Client: The target is a cupin type-2 domain-containing protein: MEPVDATDLDWTGTDTDRMTFRRKKLGAAAGGDALGCSLYELAPGDSAWPYHYHAANEEALYVLAGGGRLRTANGEYAIEAGDYAAFPTGEAGGHRVVNDGDDALRYLVVSTMAEPEVVRYPDGEGVGVMVGGAPGAGERDFEAWFKKSDARSYAEATSAGSTSAETTARGERDEME

The starting design is a 63-residue minibinder: MSLLQQAREAVRNAPDDMSQEALEELVKGIAEEETGEKYSPEWVKDLIAAAKDPDYIPPFDPN

Modelled complex:
Amino acid sequence: MEPVDATDLDWTGTDTDRMTFRRKKLGAAAGGDALGCSLYELAPGDSAWPYHYHAANEEALYVLAGGGRLRTANGEYAIEAGDYAAFPTGEAGGHRVVNDGDDALRYLVVSTMAEPEVVRYPDGEGVGVMVGGAPGAGERDFEAWFKKSDARSYAEATSAGSTSAETTARGERDEME
Amino acid sequence: MSLLQQAREAVRNAPDDMSQEALEELVKGIAEEETGEKYSPEWVKDLIAAAKDPDYIPPFDPN
């Protein structure tokens, strides 16, 4: 595979009232498959994706320039050029990056690109399911987002007709006992 | 002025009969002039969508 020069790639990203960043998908551009890598840039005051963690994919970041704040499962940390943070699968890998400094924050995000994937968004109790492509991949066979409150018991989810109003009124806890 | 604010102004001031393609070229030009960088067609479309709808949220796509 030929090396790519990031300066030859177009930015992609998001600029909304809720989150703002730009990035270059280096891994995809260079012909990567099982390993993803993106160059991120956040201007002062900007935030990346909402706080989240992955069931199937480990991620990591490495700070190239500037500084900011990293929220993790263990607390919030100042980060600066030269810092490396790992985000294993599960709750221990929860993260969000914010640029609370005065200069642009640049960092690499690397990840495995496994599927199927489940992403959790603890702040809003959200759940994302992705099949047929990892987060960051193109089209997928299935993807959907839910609130945790949309969950049904195994009995409800697999029962034909057990969700009637009568059943709900009588048996809200009988599957646990 | 942020890029989003500039995109909002461009969308507000665009002629009613401007094609989506022409609007994308206009907004791409604004972004590239402001930053000196190139912008993907996907980002330009998202920026226009956000400019038209304050509740717009792009699809989750971390990598």

Where is the site?

Consultant: It spans target strands carrying T12 to D15, F21 to R23, H52 and H54, and loops carrying W11, T16 to M19 and W49. Every structure and binding outcome here is computed, not measured. The starting design has no reliably predicted placement.

Client: What does D61E do in the binder's tail?

Consultant: Predicted affinity rises, making this the current lead. E61 forms salt bridges with target R23 and K25, and its backbone hydrogen-bonds to R23. Glutamate's extra reach may suit that basic pair.

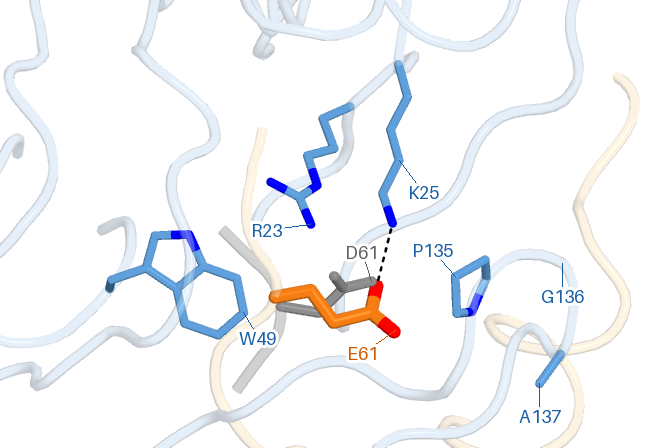
D61E near target R23, K25 and W49, with the old side chain gray, the new one orange and target residues blue. Here and below, any dashes link polar atoms that lie close in one sampled model; the discussion ignores those that don't recur across predictions.

Client: And L4I, in the first helix?

Consultant: The modelled interaction gets weaker. Leucine rests against target T16 and D17, while the isoleucine candidate has no dependable placement. Branching next to the backbone may suit the helix poorly.

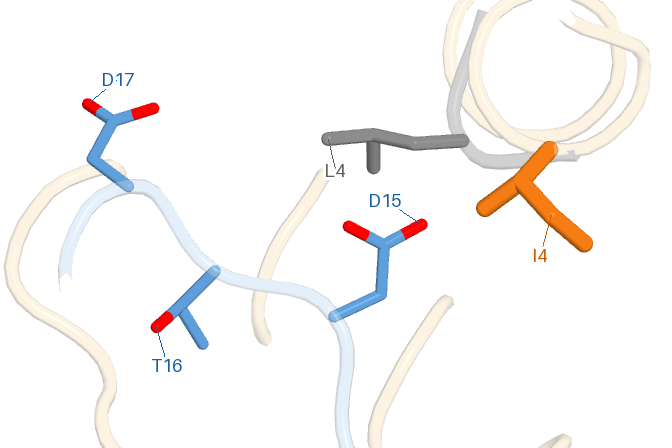
L4I with target D15, T16 and D17.

Client: What about its neighbour, L3F?

Consultant: A predicted loss. Leucine grazes target D15, but phenylalanine finds no lasting partner. Despite new contacts elsewhere, binder L4, A50 and I57 all leave target T16, suggesting a shifted fit.

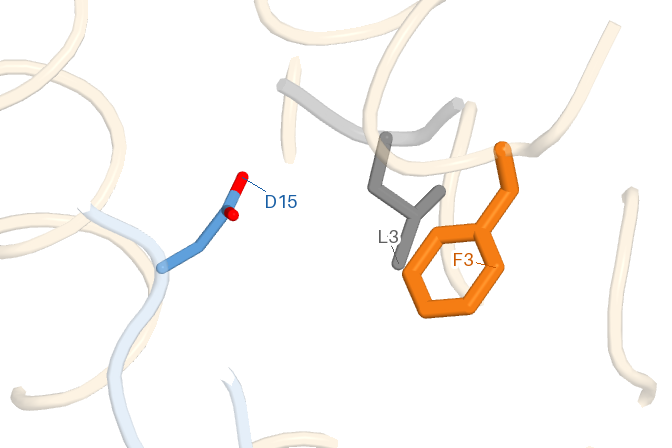
L3F with target D15.

Client: How does F60H fare, in the tail?

Consultant: It brings a predicted gain and is carried forward. Phenylalanine touches target W49, H52, H54 and M130. Histidine keeps the first two and hydrogen-bonds to target Y121, so a polar ring seems to suit this pocket.

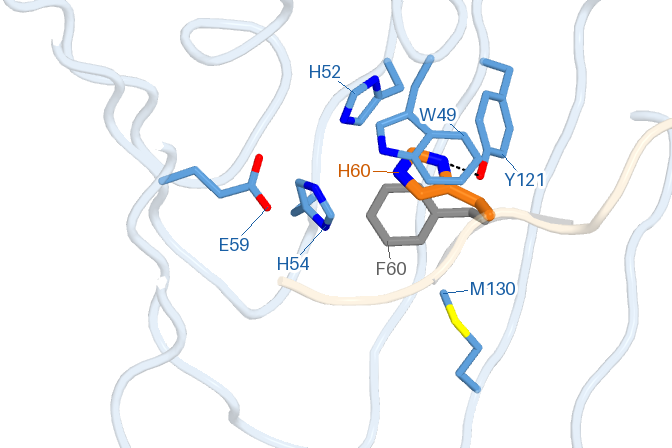
F60H among target W49, H52, H54, Y121 and M130.

Client: Suppose L4A, Y39W and A50L come together?

Consultant: Predicted affinity falls sharply, and the placement becomes uncertain. In the lead, L4 meets target T16, the loop residue Y39 lies against target W11 and hydrogen-bonds to R22, and A50 skims target D15 and T16. Losing tyrosine's hydroxyl could matter, but the three effects are inseparable.

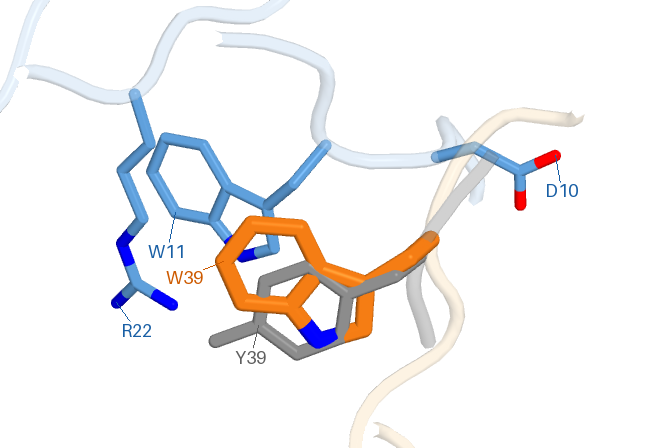
Y39W with target D10, W11 and R22.

Client: What about L4R with P58S?

Consultant: The modelled interaction weakens. R4 keeps leucine's contact with target T16 and adds salt bridges to D15 and D17, while S58 touches target T14 as proline does. However, binder P62 loses target R23 and M113, and N63 loses target S38, which may outweigh the new charge pairs.

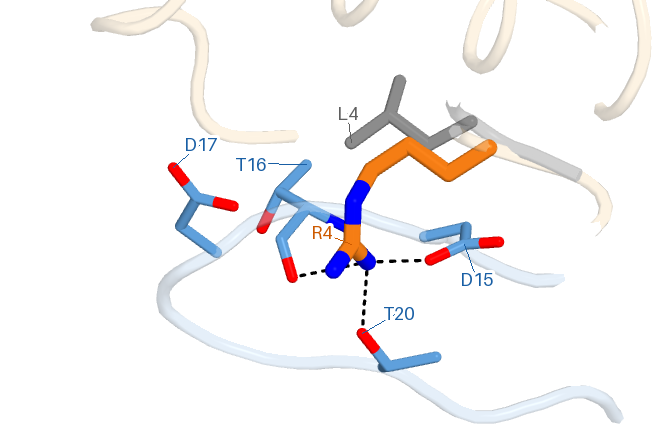
L4R with target D15, T16, D17 and T20.

Client: And P54E with I57K, in the loop after the third helix?

Consultant: A large predicted loss, with no trustworthy placement. In the lead, P54 brushes target D17 and I57 lies against target T16 and R18. Glutamate near D17 and lysine near R18 could each meet repulsion.

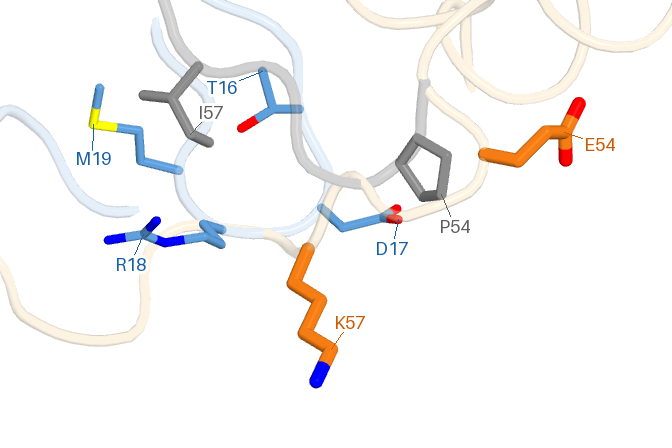
I57K and P54E, laid onto the earlier design's pose, with target T16 to M19.

Client: What happens with W43Y and P58L?

Consultant: The modelled interaction gets stronger, and both enter the current lead. In the third helix, Y43 extends tryptophan's coverage of target T12 and G13 to T14. L58 keeps target T14 and reaches W49, a good partner for a nonpolar side chain. Binder S40 and D46 also gain hydrogen bonds to target W11 and T14, respectively. Either substitution could be responsible.

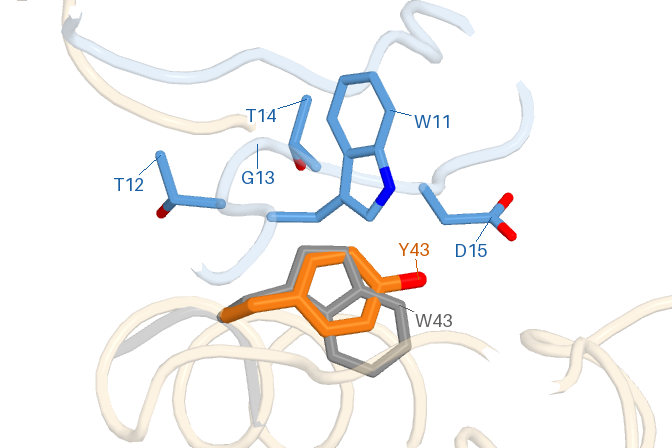
W43Y along target W11 to D15.

Client: How about L47I, in that same helix?

Consultant: Predicted affinity drops steeply. Both residues only graze target D15, so the local contact explains little. Binder L4 loses target T16, hinting that isoleucine alters how the helices sit together.

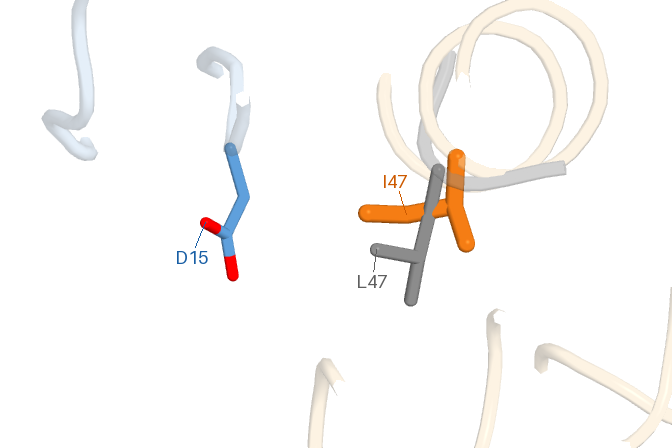
L47I with target D15.

Client: And Y43F, D46N and A50H together?

Consultant: The predicted loss is large. F43 still covers target T12 to T14, N46 trades aspartate's hydrogen bond to T14 for one to the G13 backbone, and H50 presses against T16, which alanine only skims. Binder I57 loses target M19. No single cause stands out.

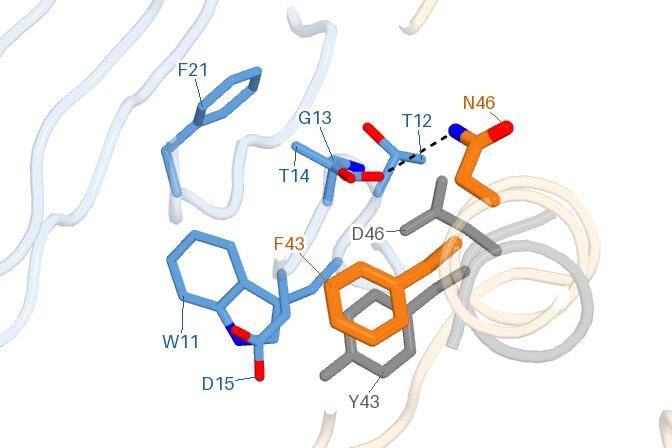
Y43F and D46N with target W11 to D15 and F21.

Client: What does I57L do?

Consultant: The modelled interaction gets much weaker. Isoleucine rests on target M19, whereas the leucine candidate cannot be placed with confidence. The contacts leave so large an effect unexplained.

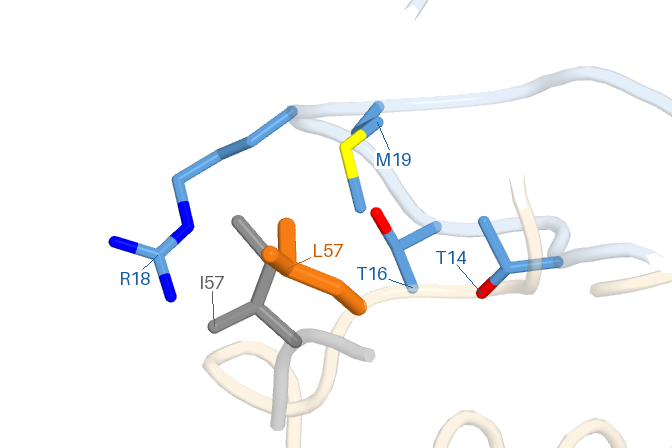
I57L, laid onto the earlier design's pose, with target T14, T16, R18 and M19.

Client: What about E42K with Y56D?

Consultant: Predicted affinity falls a long way, and no reliable arrangement emerges. In the lead, E42 lightly touches target T12, and Y56 target T14, T16 and R18. Reversing a charge or removing a ring might disturb the binder's own structure, though that is conjecture.

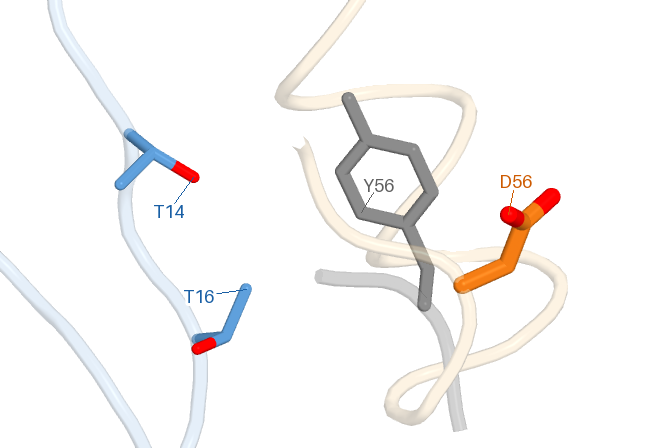
Y56D, laid onto the earlier design's pose, with target T14 and T16.

Client: And L3M, T35S and D46N?

Consultant: A predicted gain, so all three join the current lead. M3 grazes target D15 as leucine does, and S35, in the second helix, newly brushes target R22. N46 again swaps target T14 for the G13 backbone, where its amide can donate a hydrogen bond. Since D46N also appears in a losing candidate, it cannot take the credit alone.

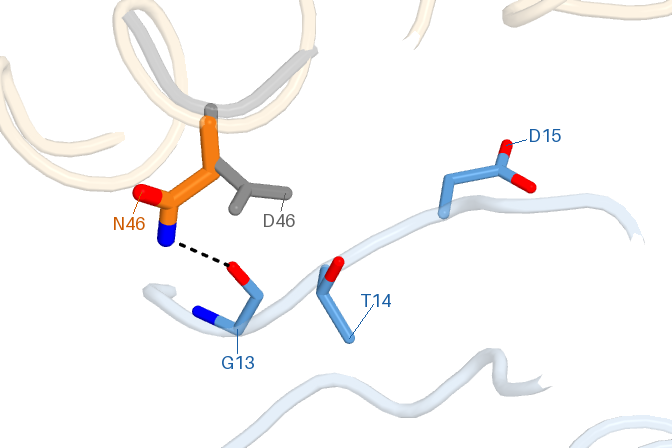
D46N with target G13, T14 and D15.

Client: How does Q6I fare, in the first helix?

Consultant: Predicted affinity holds about level, and the lead keeps Q6. Neither residue has a lasting target contact. New backbone hydrogen bonds from binder M3 and L4 to target D15 bring no clear benefit.

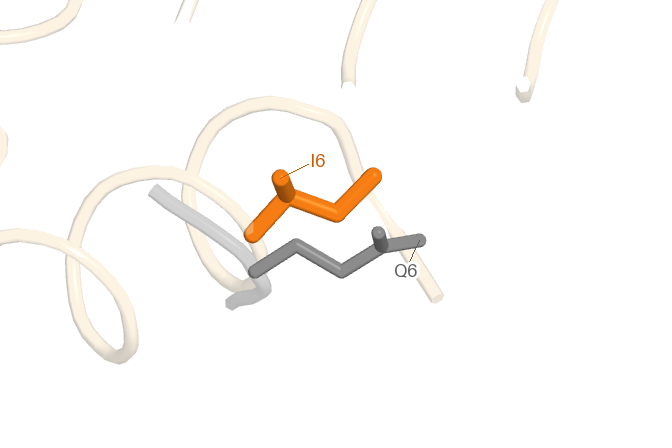
Q6I, with no target residue close enough to be drawn.

Client: What about K45R with I57L?

Consultant: The modelled interaction weakens greatly. Position 45, in the third helix, has no regular target partner with either residue, while L57 keeps target M19 and adds R18. Binder S40 loses its hydrogen bond to target T12 and E61 leaves W49, so the damage may be indirect.

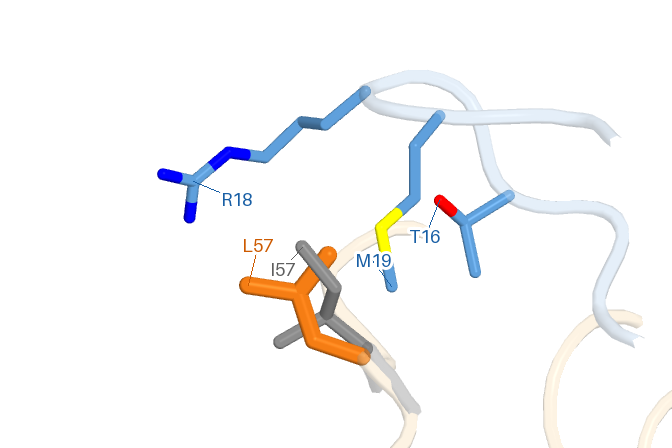
I57L with target T16, R18 and M19.

Client: And L4S, E61D and N63Q?

Consultant: A heavy predicted loss. S4 keeps target D15 but loses T16. D61 retains the salt bridges and adds one to target R140, yet leaves W49. N63 hydrogen-bonds to target R23, S38, Y40 and E59, whereas the longer glutamine only touches M113. That lost network is a plausible cause, though not an isolated one.

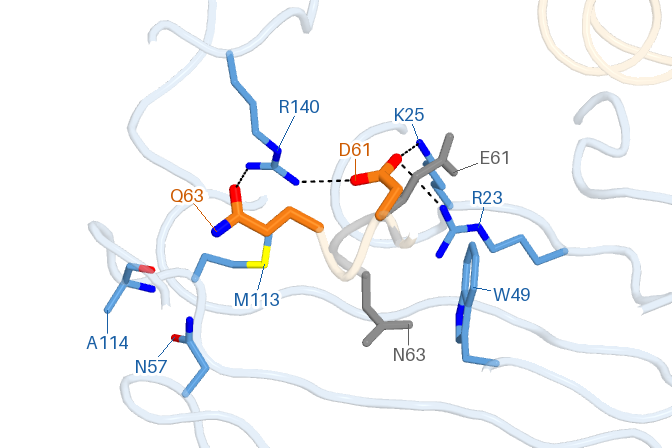
N63Q and E61D with target R23, K25, W49, M113 and R140.

Client: What does I57L do by itself in the current lead?

Consultant: The modelled interaction is essentially unchanged, so I57 stays. Leucine again keeps target M19 and adds R18. Its effect evidently depends on the surrounding sequence, and the loss alongside K45R points to that substitution or the combination.

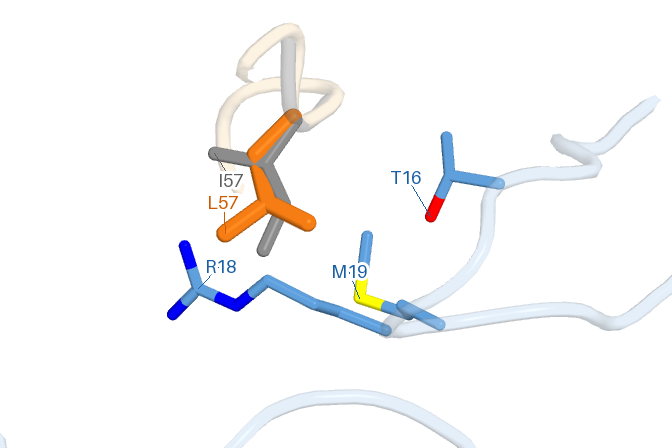
I57L beside target T16, R18 and M19.

Client: And L47I in this background?

Consultant: Predicted affinity falls sharply. The light touch on target D15 persists, but binder R8 loses its salt bridge to target D17, Y43 leaves T14, and P62 loses its hydrogen bond to R23. Two backgrounds now suggest that leucine supports the binder's shape.

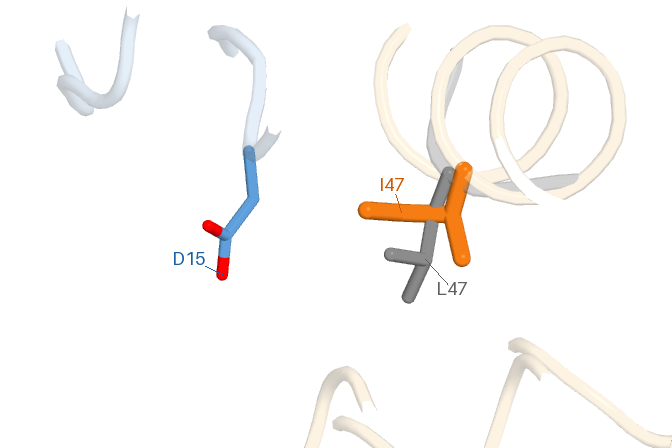
L47I beside target D15.

Client: What about Y43I?

Consultant: It gives a large predicted loss. Isoleucine keeps target T12 and G13 but misses T14, and binder N63 loses its hydrogen bond to target Y40. A flat ring probably lies along this strand better than a short, branched side chain.

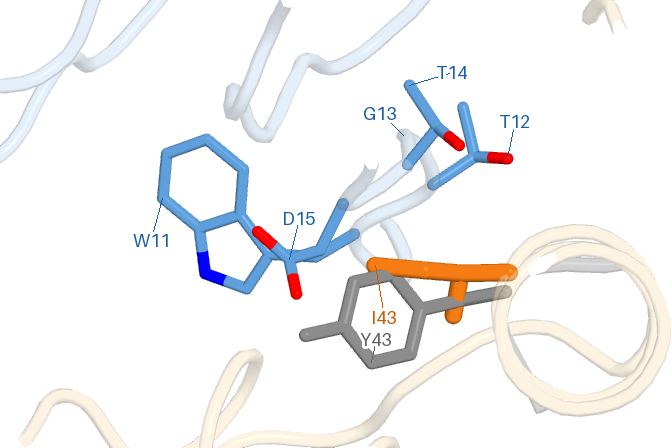
Y43I along target W11 to D15.

Client: Which design comes out best, and what does this target want?

Consultant: The best carries L3M, T35S, W43Y, D46N, P58L, F60H and D61E: MSMLQQAREAVRNAPDDMSQEALEELVKGIAEEESGEKYSPEYVKNLIAAAKDPDYILPHEPN

Its modelled interaction is far stronger than the start's, with a confidently predicted interface.

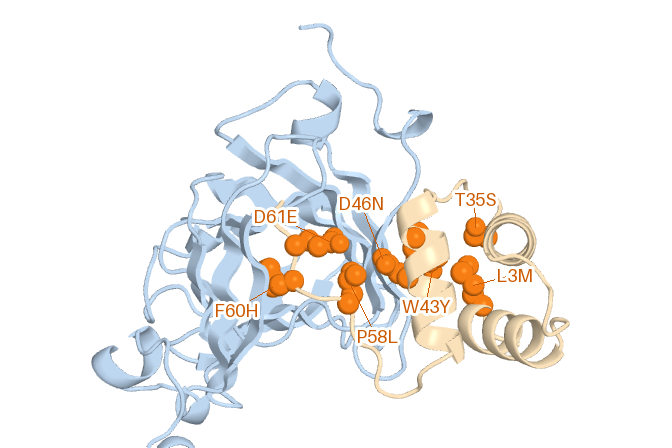
The final complex, with the target pale blue, the binder pale orange and side chains that differ from the start as orange spheres.

Consultant: The predictions favor a tail with nonpolar L58 against target W49, a polar ring at 60 hydrogen-bonding to target Y121, glutamate at 61 pairing with target R23 and K25, and asparagine at 63 for its hydrogen-bond network. Only the preferences at 60 and 61 rest on single substitutions.

Along the target's W11 to T14 stretch, they favor Y39, backbone pairing through binder K38 and S40, and tyrosine at 43, with N46 bonding to target G13. Binder L4 covers target D15 and T16, R8 pairs with target D17, and nonpolar I57 meets target M19.

They argue against isoleucine at binder positions 4, 43 and 47, phenylalanine at 3 and, less certainly, new charges at 54, 56 and 57. Extra salt bridges do not guarantee a predicted gain, and even residues that hardly reach the target can matter.